The target was a STAS domain-containing protein.

Target sequence: MQEKNTAPIRFNSTHIGVRRALVDTSVISIQGQLCRPTTTSVWRTVEAELRRAPDSVALDLSDVTDIDAAGLSVLVSTAIRAGESDISFCLVGACEGAVGAALAQANLTDLFEIVPAATAP

Starting minibinder: MEELREEIEELIQEMTKLMAKALRELIRLNKRRRDKKDRDEFFDKFEQALEVRDIMEEEEDEEELVEKFEEYFEAFVLFMELFMKLMRRNN

Here is the predicted structure of the unmutated complex.
Amino acid sequence: MQEKNTAPIRFNSTHIGVRRALVDTSVISIQGQLCRPTTTSVWRTVEAELRRAPDSVALDLSDVTDIDAAGLSVLVSTAIRAGESDISFCLVGACEGAVGAALAQANLTDLFEIVPAATAP
Amino acid sequence: MEELREEIEELIQEMTKLMAKALRELIRLNKRRRDKKDRDEFFDKFEQALEVRDIMEEEEDEEELVEKFEEYFEAFVLFMELFMKLMRRNN
């Protein structure tokens, strides 16, 4: 009997999705790590969606498993950029887990409108 | 060492709270246009402060802990200076 136990290691720790619901609502979903260095691609995606000037943007963080200082900086930068452009902004699924804990530890929870994943638009 | 760490952690917690309050005020007042460079520096200093805080949580050597706190404090001061500059332009 022979078994293969070796698999290559892949460093693909973050997946980013964009869907546009209704006329001018964008939902950006992030799975996995919201950490340096993956925050560069996340910010690029967010900035591109904000440049489209939708009525609202949601970051769906329900499947984020880890977040660091760079990740928190992306969330803050998004809130400020959306506010400057009069774009409504909320976080989805950010009340618990790694994201909720990181927001609380940095005193940032009240900076954001947070919607549970079960009631997200 | 442990007493020093506790004092430093309390200071960091209070300074992080002040930075969070500054961010809320910036978003609430939300003024435009000519602040892009200063705004980018503002976010860079915020991110730098949080990165240094995360490193400090794992630092075991007393001299390195003090050095990292000094880096955090410098970032905090620059953040607050940029915040005050942005608030004057928005008032």

Every structure and binding effect described here was computed rather than measured.

## Mutant 1: K36E

When K36E was modeled, the complex was essentially unaffected, so the starting sequence remained the working design. Binder position 36, on helix 2, made no lasting target contact as lysine or glutamate, which probably explains why reversing its charge mattered little.

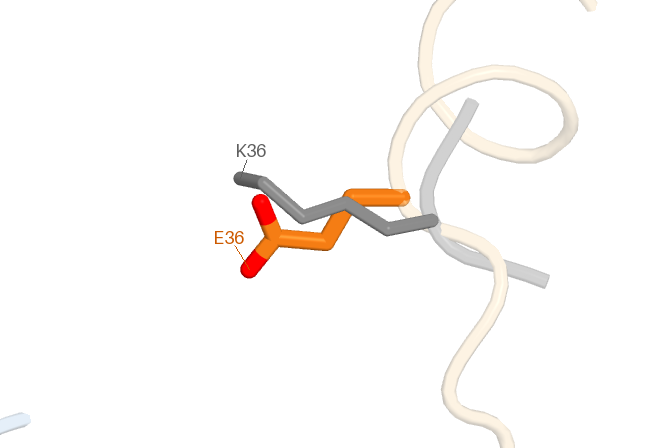
K36E, with the old side chain gray and the new one orange; target residues, blue in other close-ups, are too distant to appear. Here and below, any dashes link polar atoms that lie close in one sampled model; a bond that most other predictions lack is treated as absent in the text.

## Mutant 2: F46I

Grafting F46I onto the working design loosened its predicted grip, and the mutation was dropped. F46, on helix 2, had rested against target L108, whereas the mutant could not be placed reliably. Isoleucine is also hydrophobic, but its shorter, branched side chain may have lacked the ring's reach.

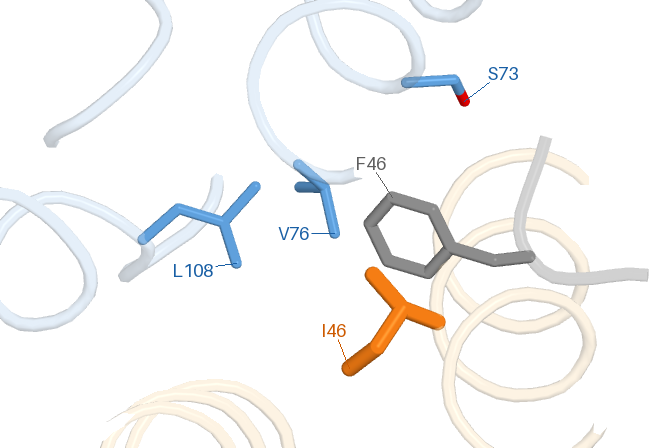
F46I beside target S73, V76 and L108.

## Mutant 3: N30A, R39K, M84E

Introduced together, N30A, R39K and M84E produced no net change in predicted binding and were not kept. Binder loop residue N30 had hydrogen-bonded to the backbone of target G83 and E84, which alanine only grazed. K39 preserved the arginine's salt bridge to target E84, while the binder's own position 84, on helix 3, stayed out of the interface. Opposing effects may have canceled.

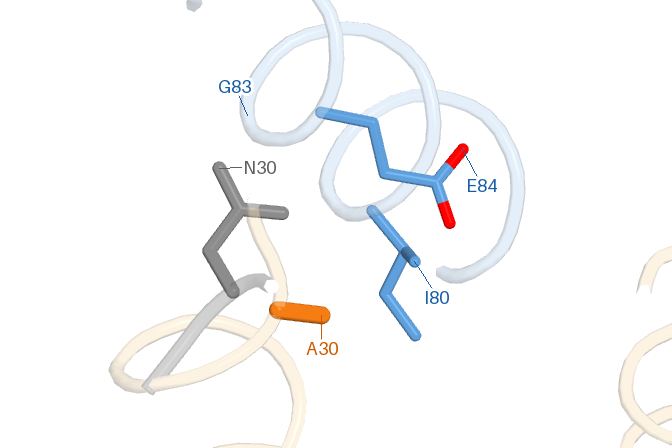
N30A with target I80, G83 and E84.

## Mutant 4: R39K

In the R39K mutant, the binder's predicted hold was stronger, and this became the working design. On helix 2, R39 had paired with target E84 but also lay near the positive target R81. Lysine kept the salt bridge without that close approach, plausibly easing repulsion, although binder N30 lost its contacts with target G83. This suggests that N30A, M84E or both had masked the benefit in mutant 3.

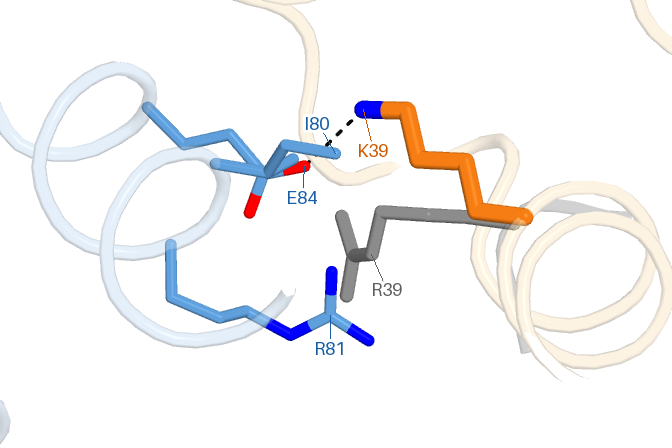
R39K near target I80, R81 and E84.

## Mutant 5: N30A, R33K, F46L

The computed effect of N30A, R33K and F46L on binding was severely detrimental, and the set was discarded. In the binder loop, N30 had brushed target E84 and R33 had leaned on it, while F46 had sat against target V76 and L108. No trustworthy pose emerged afterward. Given F46I, losing the ring was a likely contributor, though this mutant did not isolate it.

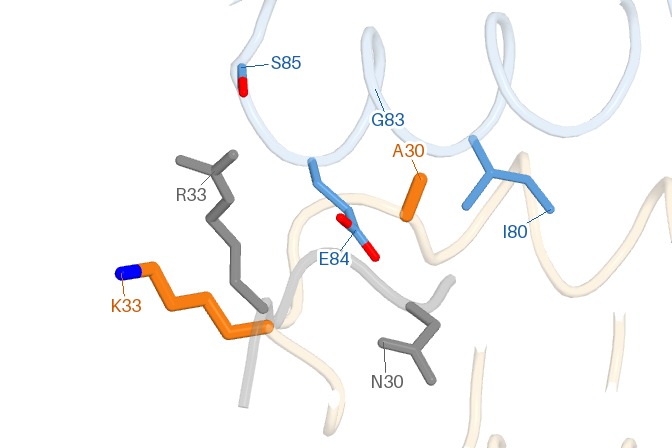
N30A and R33K with target I80, G83, E84 and S85.

## Mutant 6: Q13D, K31R, Y72F

With Q13D, K31R and Y72F, the modeled interaction was reinforced, and all three were carried forward. Position 13 on helix 1 only skimmed target N107 before and after. Loop position 31 went from grazing target G83 and E84 to grazing just E84, and position 72 on helix 3 had no steady contact.

These contacts did not explain the gain. New packing elsewhere, of binder L23, F43 and F46 against target L111, S77 and S73 respectively, hinted that the helices had settled differently.

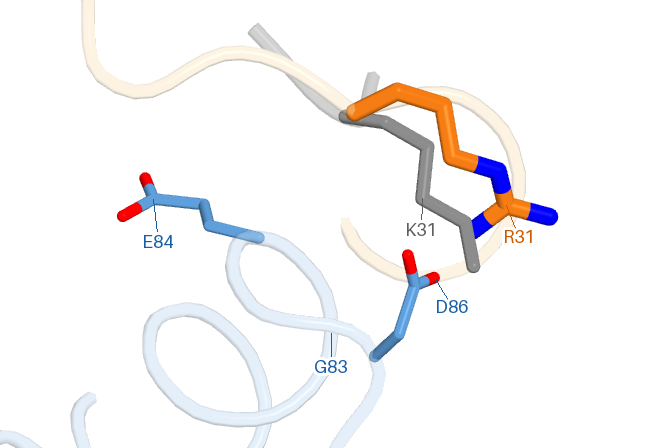
K31R alongside target G83, E84 and D86.

## Mutant 7: T16H, I27Y, R32H

When T16H, I27Y and R32H were modeled, the complex was greatly destabilized, and the working design stood. I27, on helix 1, had nestled among target A79, I80 and L111. T16 had only lightly touched target A106 and N107, as had R32 with target E84. Tyrosine may have been too bulky or polar for the hydrophobic patch, but with no reliable structure, the histidines could not be ruled out.

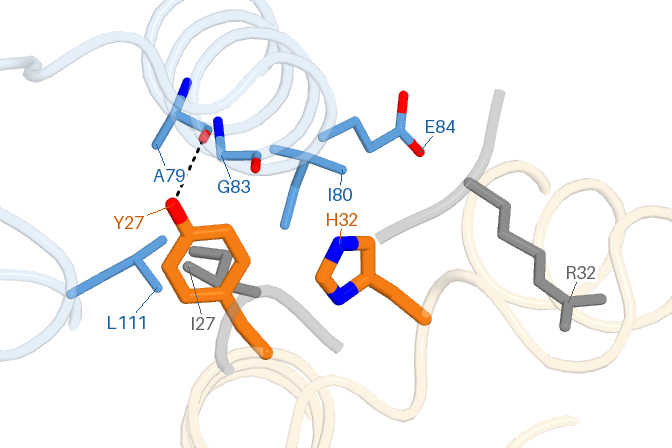
I27Y and R32H with target A79, I80, G83, E84 and L111.

## Mutant 8: A20R, F46Y, R53M

Adding A20R, F46Y and R53M to the working design sharply loosened its predicted grip, so the set was dropped. Binder A20 had lain against target N107, F46 had contacted target S73, V76 and L108, and R53 had hydrogen-bonded to the backbone of target Q105. The mutant's placement was uncertain. A long arginine replacing alanine might have caused crowding, or the tyrosine hydroxyl might have been costly to bury.

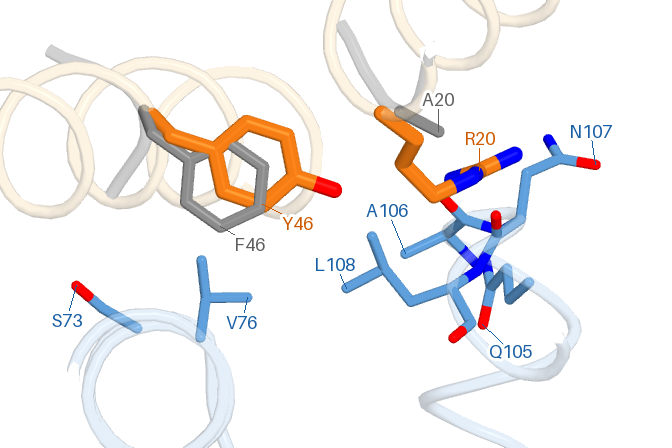
F46Y and A20R laid onto the earlier design's pose, with target S73, V76, Q105, A106, N107 and L108.

## Mutant 9: D38L, F43I, R53M

Introduced into the working design, D38L, F43I and R53M produced a large gain in predicted binding, and all three helix 2 mutations were kept. F43 had spanned target V76, S77 and I80, whereas isoleucine met only I80. M53 gave up the hydrogen bond to target Q105 and scarcely reached it, and position 38 made no steady contact either way.

Meanwhile, target S73 gained a hydrogen bond from binder E47 and lost its packing with F46. A smaller residue at 43 may have let the helix seat better, but the contacts did not clearly account for so large a gain, and no mutation was tested alone.

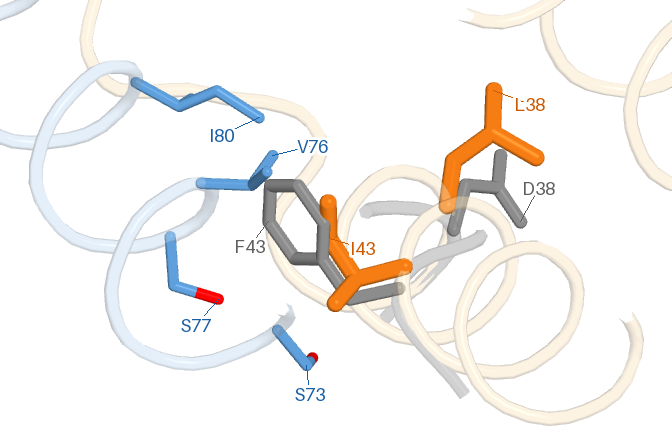
F43I and D38L with target S73, V76, S77 and I80.

## Mutant 10: E47N, L50V, D54Y

In the mutant carrying E47N, L50V and D54Y, the predicted hold was about the same, and none was adopted. N47 lost the salt bridge to target R36 but hydrogen-bonded to target S73 and the A70 backbone. V50 still touched target A69 but no longer L72. D54 had merely grazed target A69, while Y54 lay against target D68, L72 and Q105 and hydrogen-bonded to the A102 backbone. Gains and losses along helix 2 may have balanced.

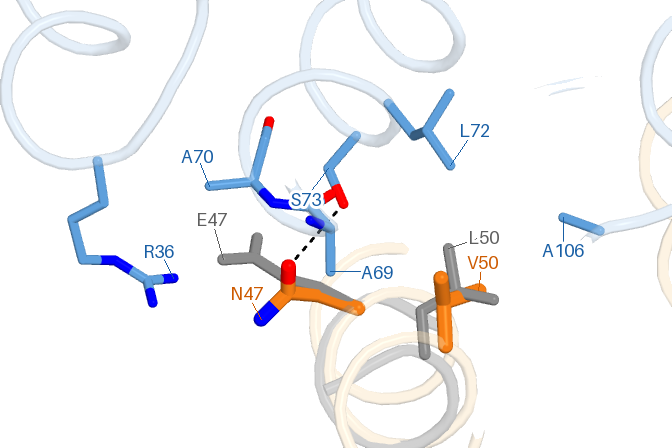
E47N and L50V with target R36, A69, A70, L72, S73 and A106.

## Mutant 11: R33K

The effect of R33K on computed binding was neutral, so arginine stayed. Lysine still leaned on target E84, avoided target R81 and added a hydrogen bond to target S85. Unlike at position 39, escaping the like charge brought no evident benefit, perhaps because a loop accommodates repulsion more easily.

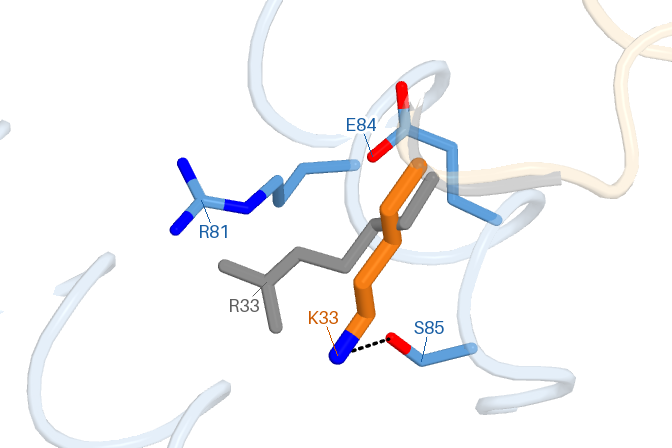
R33K near target R81, E84 and S85.

## Mutant 12: N90L

N90L left the modeled interaction undisturbed and was not retained. Neither side chain engaged the target from this end of helix 3, so the added hydrophobic surface presumably had nothing to contribute.

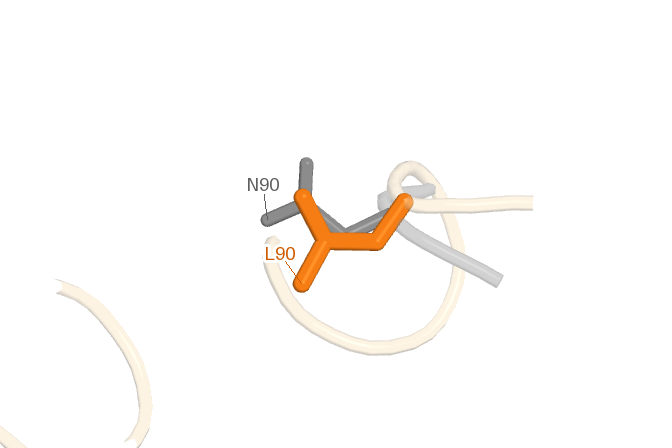
N90L, with no target residue near enough to draw.

## Mutant 13: E57K

When E57K was modeled, the complex was about as stable as before, and glutamate stayed. Both side chains hydrogen-bonded from helix 2 to target Q105. A glutamine amide can donate or accept, which may explain its tolerance of either charge.

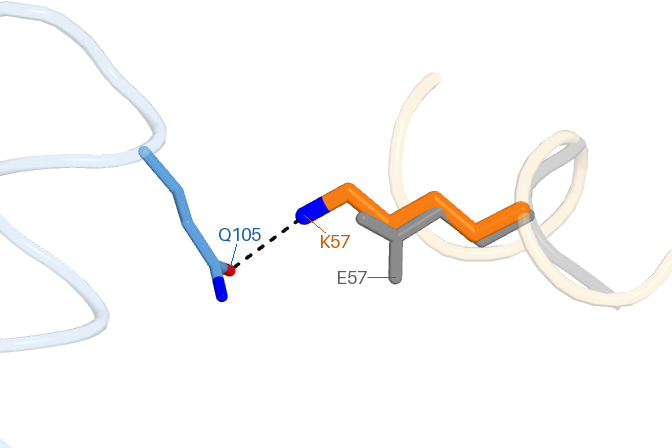
E57K beside target Q105.

## Mutant 14: L23F, R33A, K36M

Grafting L23F, R33A and K36M onto the working design weakened its predicted grip, and they were dropped. On helix 1, F23 kept leucine's contacts with target V76 and L111 and also reached I80. A33 lost the packing against target E84, binder N30 switched its hydrogen bond from target E84 to D86, and M36 stayed clear of the interface. Crowding by the ring or reduced contact with E84 could have been responsible.

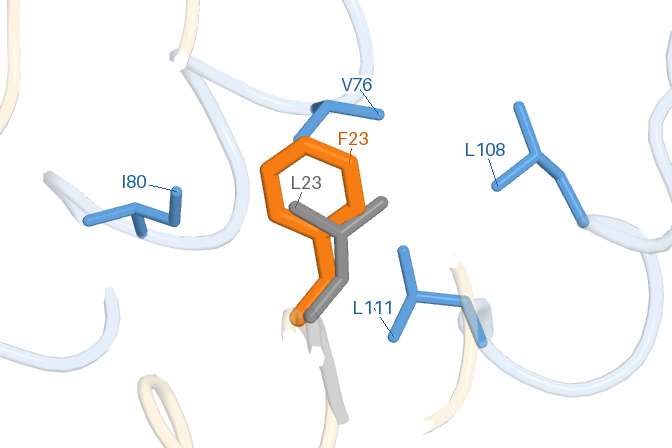
L23F among target V76, I80, L108 and L111.

## Mutant 15: K17D

Introduced into the working design, K17D produced no net change in predicted binding and was left out. Lysine had reached from helix 1 to target N107, which the shorter aspartate hardly touched. Binder A20 gained contact with N107, possibly compensating.

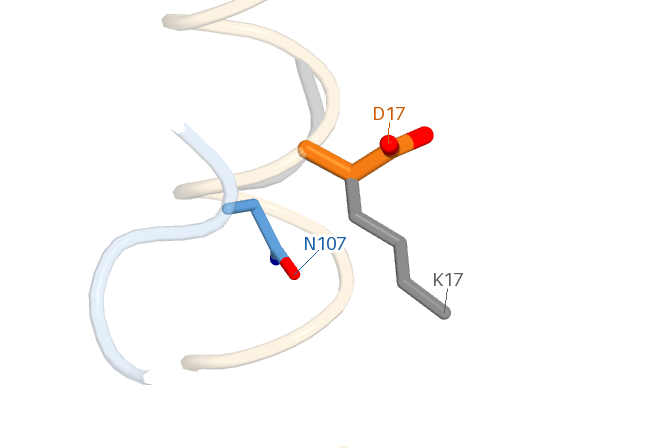
K17D next to target N107.

## Mutant 16: K17E, R33Q, L50M

In the mutant with K17E, R33Q and L50M, the predicted hold was essentially unchanged, so the working design stood. E17 still met target N107, and M50 still covered target A69 and L72. Q33 removed the like charge near target R81, stayed against E84 and added a backbone hydrogen bond to it. Elsewhere, binder F46 gained contact with target L72 and S73, perhaps offsetting the loss of N30's bond to target E84 and of I43's contact with target I80.

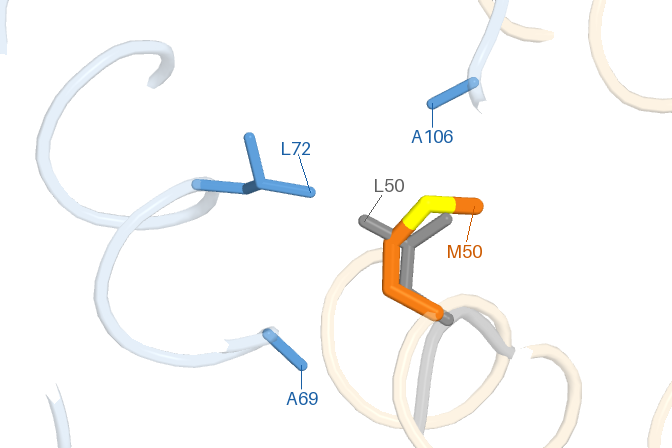
L50M with target A69, L72 and A106.

## What this target wants

The best design was mutant 9, predicted to bind far better than the start. It carried Q13D, K31R, D38L, R39K, F43I, R53M and Y72F.

Final sequence: MEELREEIEELIDEMTKLMAKALRELIRLNRRRRDKKLKDEFIDKFEQALEVMDIMEEEEDEEELVEKFEEFFEAFVLFMELFMKLMRRNN

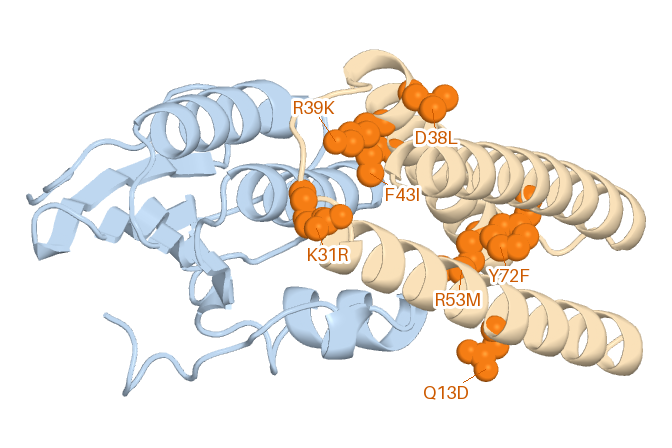
The final complex, with the target pale blue, the binder pale orange and side chains changed from the start as orange spheres.

The predictions favored a hydrophobic center, with binder L23, L26, I27, I43 and F46 covering target V76, A79, I80, L108 and L111. Aliphatic residues suited 23, 27 and 43, though those positions were only mutated in combinations, while 46 preferred phenylalanine. Position 50 accepted several nonpolar side chains, again in combinations, near target A69 and L72.

Around that center, the favored design paired K39 with target E84, and E47 and E51 with target R36. In the final model, D13 and T16 hydrogen-bonded to target N107, N30 to target E84, E47 to target S73 and E57 to target Q105. Binder positions 17 and 57 tolerated either charge.

The predictions argued against arginine at 39 and against replacing F46, since every mutant lacking that phenylalanine fared worse. More tentatively, they disfavored bulkier residues at 20, 23 and 27.